Designing a minibinder against Enterococcus avium ureidoglycolate hydrolase

A methionine in a long loop of the target, ureidoglycolate hydrolase from Enterococcus avium, sits in the middle of this binding site. To one side lies a helix bearing hydrophobic residues and lysines, and to the other an acidic patch. Every structure and binding outcome here is computed, and none has been measured.

Target sequence: MALKLISVKRNISLLGLTRRKGMDVNTQKITTENFSDYGFVTSISQPDGYYLEGEYHKFFRDPVRMITQSGSLGLSSLVVRKNEGLKIKAMEYHDETDELQLPLDADVLLAVAPANGGEIIEAEVEVFQVLKGTLIILKEGTWHDVMYPISEELVHVLIGLPERTYKKDIVVKKLAEEIQIIL

Starting binder, 64 residues: GIEEMMMMLIELMEVMIRMYMEVSYEYQTGTGGFTPRQKRRMMELLRRSILATLDIVDELEAML

Computed backbone of the complex, before any changes:
């Protein structure tokens, strides 16, 4: 009995099993399949699939869609600095609109979690690697953080949301424990 | 008795630790039949269960 208990306590310590909630999260390369709970993914810079062709162009038609309850869409630039600590501290969602995101000039990390009726289950947070020029449509209600550049100091991200969504349709929640991203 | 109860709980923790190690290996290597999200959820549940069981063992030990 005593030797087994000592061994169990040693293994608990070596595995870093603590009473605090937060867990490390590995990254994944984003795909249509692994992102399907959160929205749509398509490369704008390296398009594939159906297209209409003219003499000087190819038009890759409607690879994804965005749904919003507004008749107008605001287009914005988000500038994000490198996340040196690779920590997720807070997440947000929008309840009445999808969100368009396009990293223009750097590969990025995108943290998301299932909608869950406005609750974050921290063990369900996922982090995706997204190549620059990849268009993301986040489904309404999806928890997300900003797109952090992986290796560059800054990234410029095109954001599409109805005007004033940041004021009228945003919920922000601080995580109970910071989540550590493992590249 | 108390000691018999403690031994059963220690053996349960040994099983749960082995399960945790297996899921953790599959999570790190991207192998197995579960998704990464499922693996993280399983590890979270196993962690809570192992620590809760240890609390029970510590309480029983204090009764000796």

The binder's first helix runs along the target's helix and reaches target N26. Its second covers that methionine, M23, and spans from the acidic patch around target D37 and E126 to target K9. At each step a script mutates the template, meaning the best design so far, and the variant is compared with it.

1. With I17M+E44V, predicted binding is stronger. In the first helix, M17 keeps the isoleucine's contacts with target V8 and N11 and also reaches L15. In the second, V44 lies against target M23 and A123 as the glutamate did, and plausibly suits these nonpolar neighbours better. Either mutation could be responsible, and both enter the template.

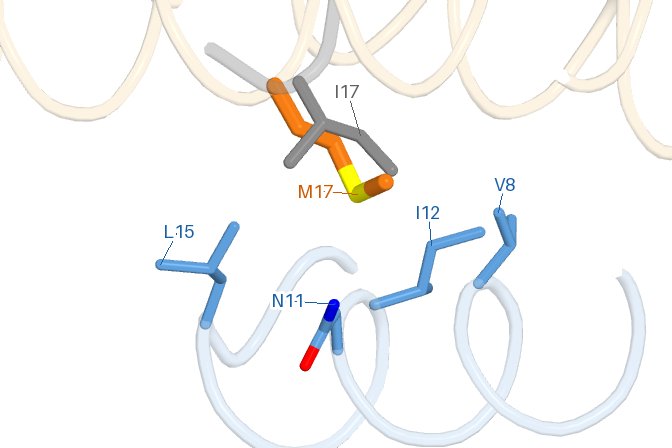
I17M beside target V8, N11, I12 and L15, with the old side chain gray, the new one orange and target residues blue. In every panel, a dashed line is a polar contact in that particular model; a bond that most other predictions lack is treated as absent in the text.

2. R47Y+L54Y is a far poorer predicted binder, and no reliable complex emerges. In the template, binder R47 lies across target L17 and M23 and hydrogen-bonds to the loop backbone at R20, K21 and G22, while binder L54 rests on target K9. Tyrosine probably cannot reproduce the arginine's bonding, though extra bulk at position 54 may also matter.

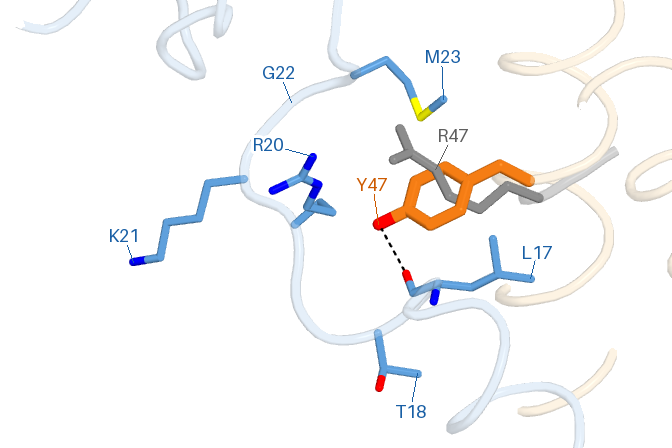
R47Y with target L17, T18 and R20 to M23.

3. Y27H+M43Q is predicted to bind much more weakly, and its placement is uncertain. Binder Y27 leans on target N26 and hydrogen-bonds to its backbone, and binder M43 touches target M23. A shorter ring may miss that bond, and glutamine is a more polar partner for methionine, but the effects cannot be separated.

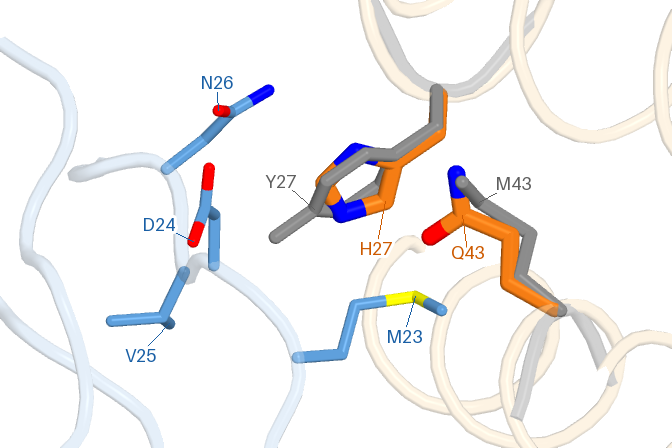
Y27H+M43Q laid onto the earlier design's pose, near target M23, D24, V25 and N26.

4. Predicted binding is far weaker for M21I+I50W, again without a dependable pose. Binder M21 normally meets target L15, and binder I50 fits against target I12 and L17. Both replacements are hydrophobic, so shape is the likelier problem: tryptophan may crowd the patch, or isoleucine may fall short of L15.

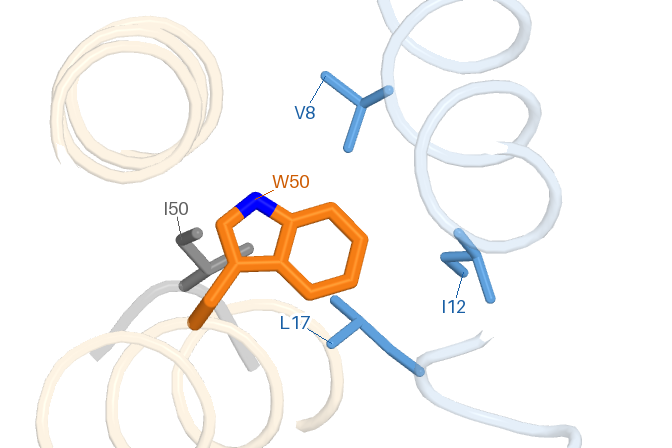
I50W beside target V8, I12 and L17.

5. E14R+I50M gives a poorer predicted binder. Binder R14 still touches target V8, but the salt bridge to K4 is gone, and a positive charge now sits near that lysine. Binder M50 only grazes target L17, whereas isoleucine contacted both I12 and L17. A new salt bridge from binder R47 to target E122 apparently does not compensate.

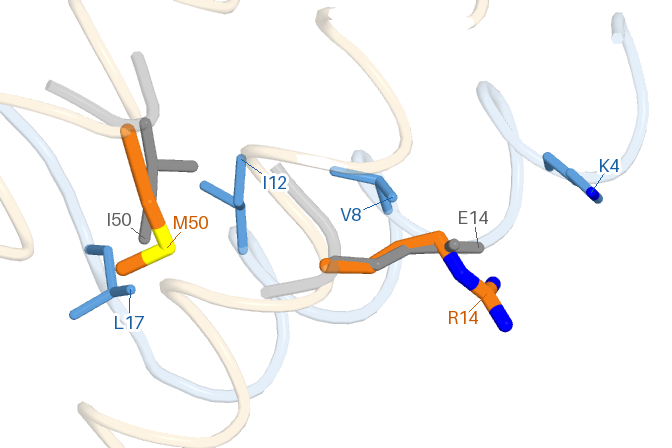
E14R+I50M with target K4, V8, I12 and L17.

6. For E14R+R37D, predicted binding is much weaker and the docking is unresolved. Besides giving up the acid that pairs with target K4, this reverses the charge of binder R37, which forms salt bridges with target D37 and E126 and a hydrogen bond with Y38. An aspartate would probably be repelled there.

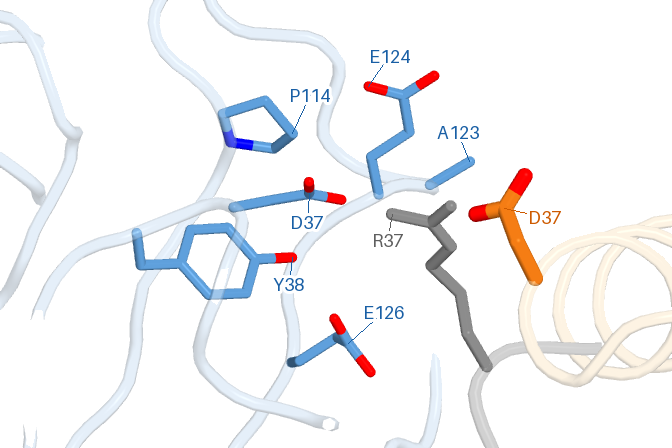
Binder R37D with target D37, Y38, P114, A123, E124 and E126.

7. L45E is predicted to bind more tightly and becomes the template. Neither residue at this second-helix position makes steady contact with the target. Nearby, binder R41 gains contact with target E124 while binder R37 loses its salt bridge to E126. Glutamate may suit an exposed position better, but the contacts do not explain the gain.

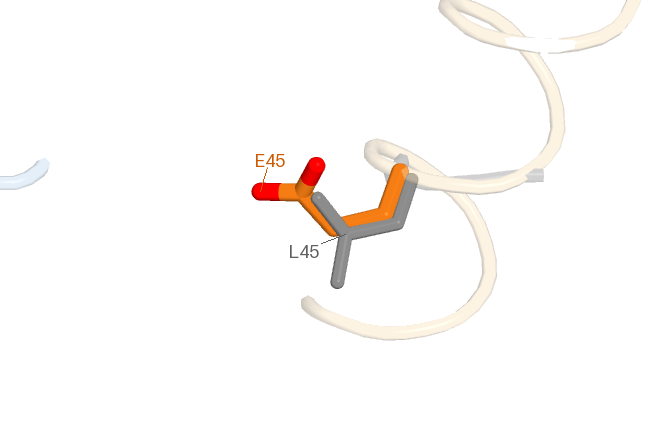
L45E, with no target residue close enough to be drawn.

8. M17L+Q28R is a better predicted binder, and both mutations are kept. The binder's methionine was touching target V8, N11, I12 and L15, and leucine retains just V8 and I12. Binder position 28 only brushes target N26, before and after. Leucine may fit more neatly, but no added contact accounts for the result, and neither mutation can claim it alone.

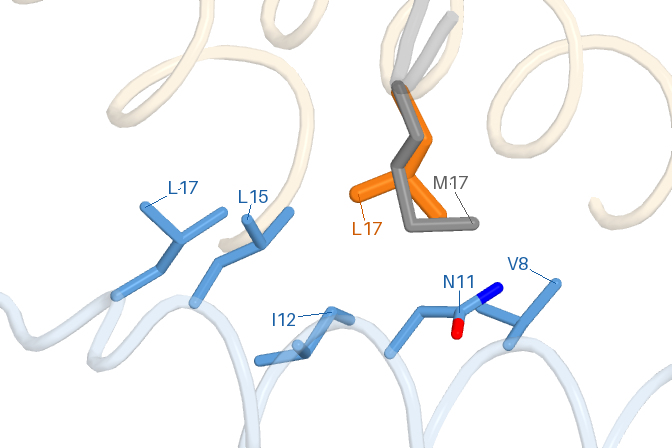
Binder M17L with target V8, N11, I12, L15 and L17.

9. D58E leaves predicted binding essentially unchanged, so the template keeps aspartate. Near the end of the second helix, E58 preserves the salt bridge to target K9 and adds some packing against it. A flexible lysine can presumably accommodate either length of acid.

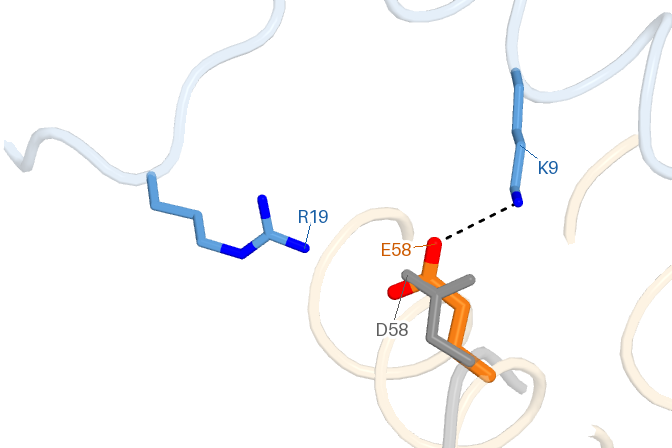
D58E near target K9 and R19.

10. Y27I+L51I is predicted to bind far more weakly, with no trustworthy pose. Isoleucine at binder position 27 has no hydroxyl to offer target N26. Binder L51 sits against target T18 and R19, with a backbone hydrogen bond to R19, and branching nearer the helix backbone could disturb that fit. Either may contribute.

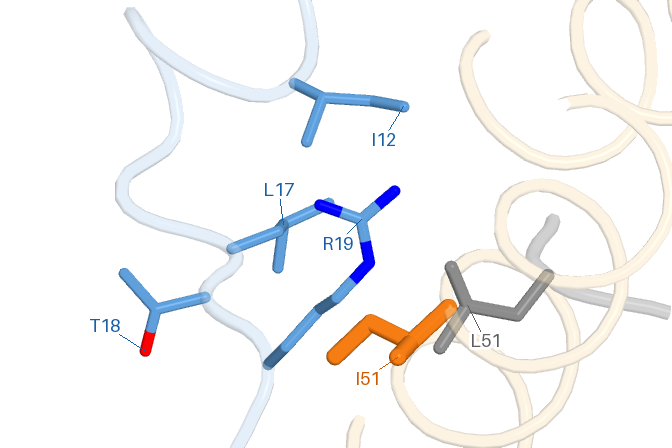
L51I beside target I12, L17, T18 and R19.

11. M7N+R40K yields a much poorer predicted binder that cannot be placed with confidence. Binder M7 covers target M1 and K4. Binder R40 ties two target segments together, hydrogen-bonding to the backbone of M23 and D24 and of E122, A123 and V125. Lysine keeps the charge but probably cannot sustain this network without a branched guanidinium group, although M7N may share the blame.

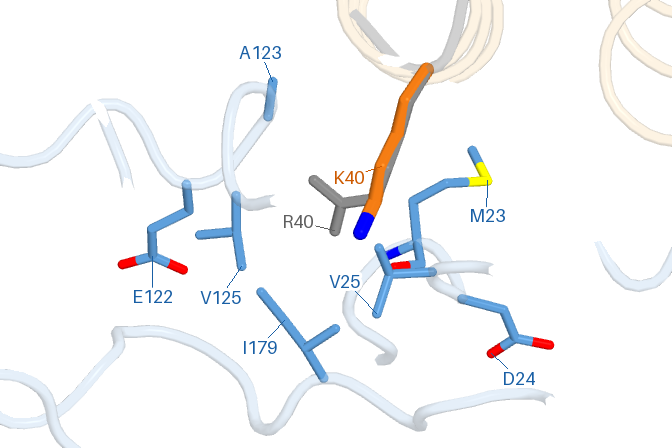
R40K laid onto the earlier design's pose, among target M23, D24, V25, E122, A123, V125 and I179.

12. With Y27R, predicted binding is far weaker and no convincing complex forms. This isolates the binder's tyrosine. Arginine can donate hydrogen bonds too, so the inference is that the site at target N26 favors a rigid ring with a well-placed hydroxyl, which also fits steps 3 and 10.

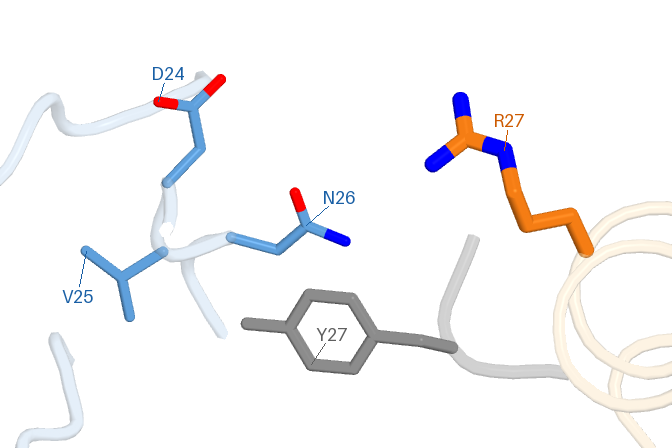
Y27R laid onto the earlier design's pose, beside target D24, V25 and N26.

13. Y20M+R47K is predicted to bind much more weakly, and its pose is in doubt. Binder Y20 spreads over target L15, L17 and M23, while binder R47 now hydrogen-bonds to the backbone of target T18 and K21. Methionine offers less flat surface and lysine less hydrogen-bonding capacity, so both are plausible causes.

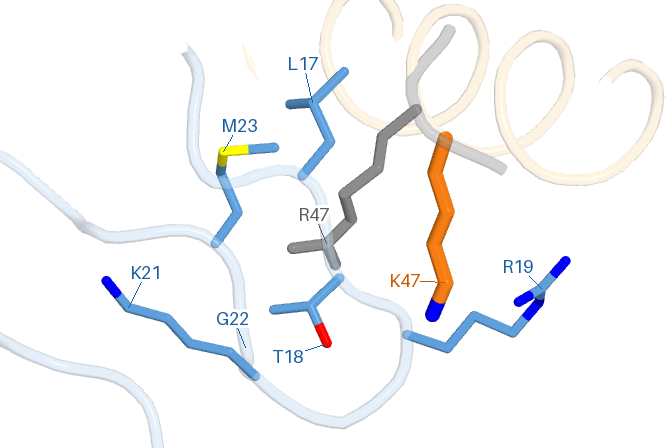
R47K laid onto the earlier design's pose, with target L17, T18, R19, K21, G22 and M23.

14. R37G makes a far poorer predicted binder, lacking a settled pose. Glycine removes the salt bridge to target D37, the hydrogen bond to Y38 and the packing against P114, E124 and E126. No opposing charge is introduced, so the arginine itself seems important, though glycine may also loosen the helix.

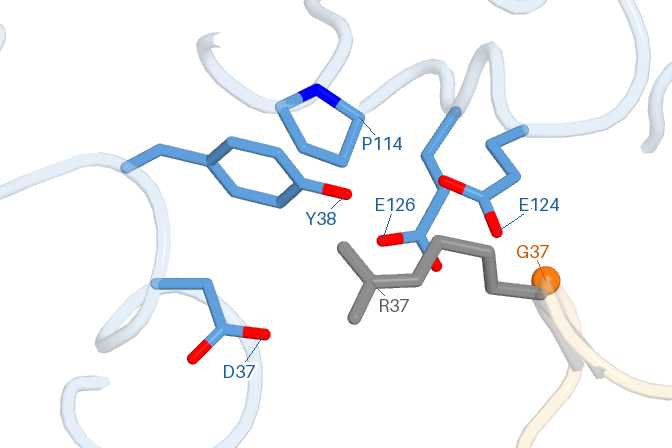
R37G laid onto the earlier design's pose, facing target D37, Y38, P114, E124 and E126.

15. Predicted binding is much weaker with E14D+Y27S. The complex is still modelled, but binder S27 has no steady contact with the target, and binder D14 touches target K4 without the salt bridge. Binder P36 also loses target Q28, and binder R40 loses its bond to the M23 backbone. Given step 12, the missing tyrosine is the stronger suspect.

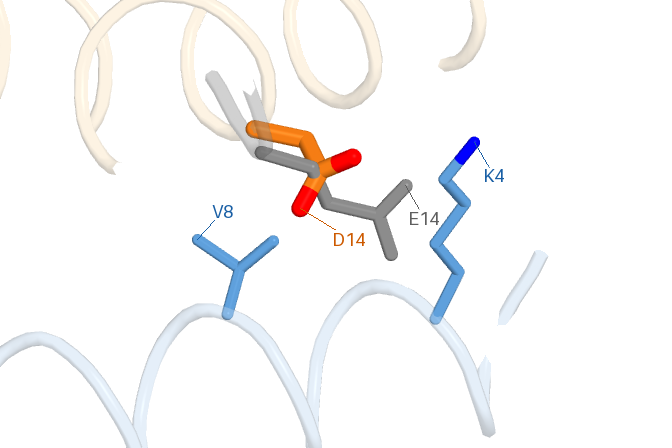
E14D near target K4 and V8.

16. R37E+M43Q is a much poorer predicted binder, with no reliable docking. It puts an acid into the target's acidic patch and a polar amide against target M23. Steps 6 and 14 suggest that losing binder R37 is enough, so the effect of M43Q remains unknown.

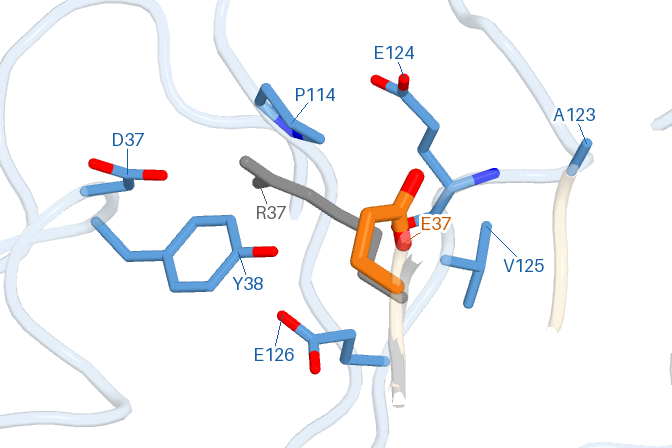
R37E laid onto the earlier design's pose, with target D37, Y38, P114 and A123 to E126.

17. E14D+R41H is predicted to bind more tightly, and both mutations are retained. This time binder D14 both packs against target K4 and forms the salt bridge, which further implicates Y27S in step 15. Binder H41 stays against target A123 and E124 but gives up the arginine's salt bridge to E124. Binder R47 gains a salt bridge to target E122, and binder L51 reaches target L17. Which mutation helps is unresolved.

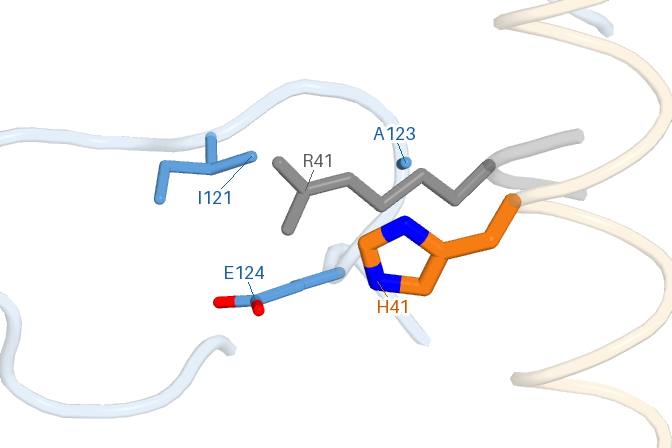
R41H beside target I121, A123 and E124.

The best design is that of step 17, carrying E14D+I17L+Q28R+R41H+E44V+L45E relative to the start. It is a far better predicted binder than the starting design, and its interface is modelled with confidence.

Final binder: GIEEMMMMLIELMDVMLRMYMEVSYEYRTGTGGFTPRQKRHMMVELRRSILATLDIVDELEAML

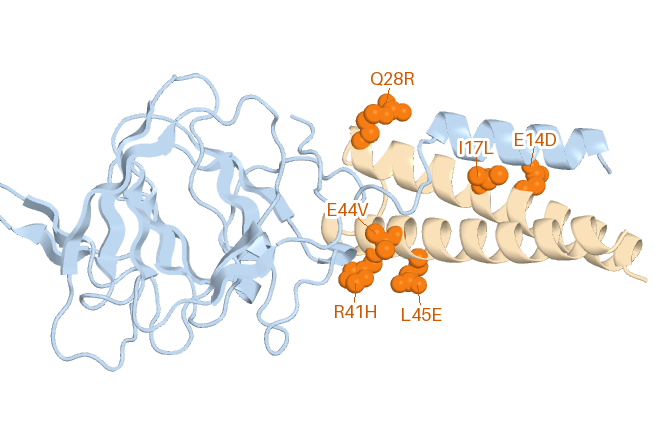
The whole final complex, with the target pale blue, the binder pale orange and side chains that differ from the start as orange spheres.

What the predictions favor most clearly is tyrosine at binder position 27, against target N26, and arginine at binder position 37, in the acidic patch around target D37. Single mutations support both. Arginines at binder positions 40 and 47, bonded to the target's backbone, also look important, although they were only replaced alongside other mutations.

Between these anchors, the models favor nonpolar side chains of fitting shape: binder L17 and I50 against target V8 and I12, binder Y20, M21 and L51 along target L15 to R19, and binder M43 and V44 over target M23. Acids belong opposite the basic residues, with binder D14 facing target K4, D55 facing R19, and either acid at position 58 facing K9. Away from the contact surface, glutamate is preferred to leucine at binder position 45.

The predictions argue against replacing binder Y27, putting glycine or an acid at position 37, or facing target K4 with arginine. With less certainty, they also discourage bulky aromatics at binder positions 47, 50 and 54, and treating lysine as a substitute for an arginine that grips the target's backbone.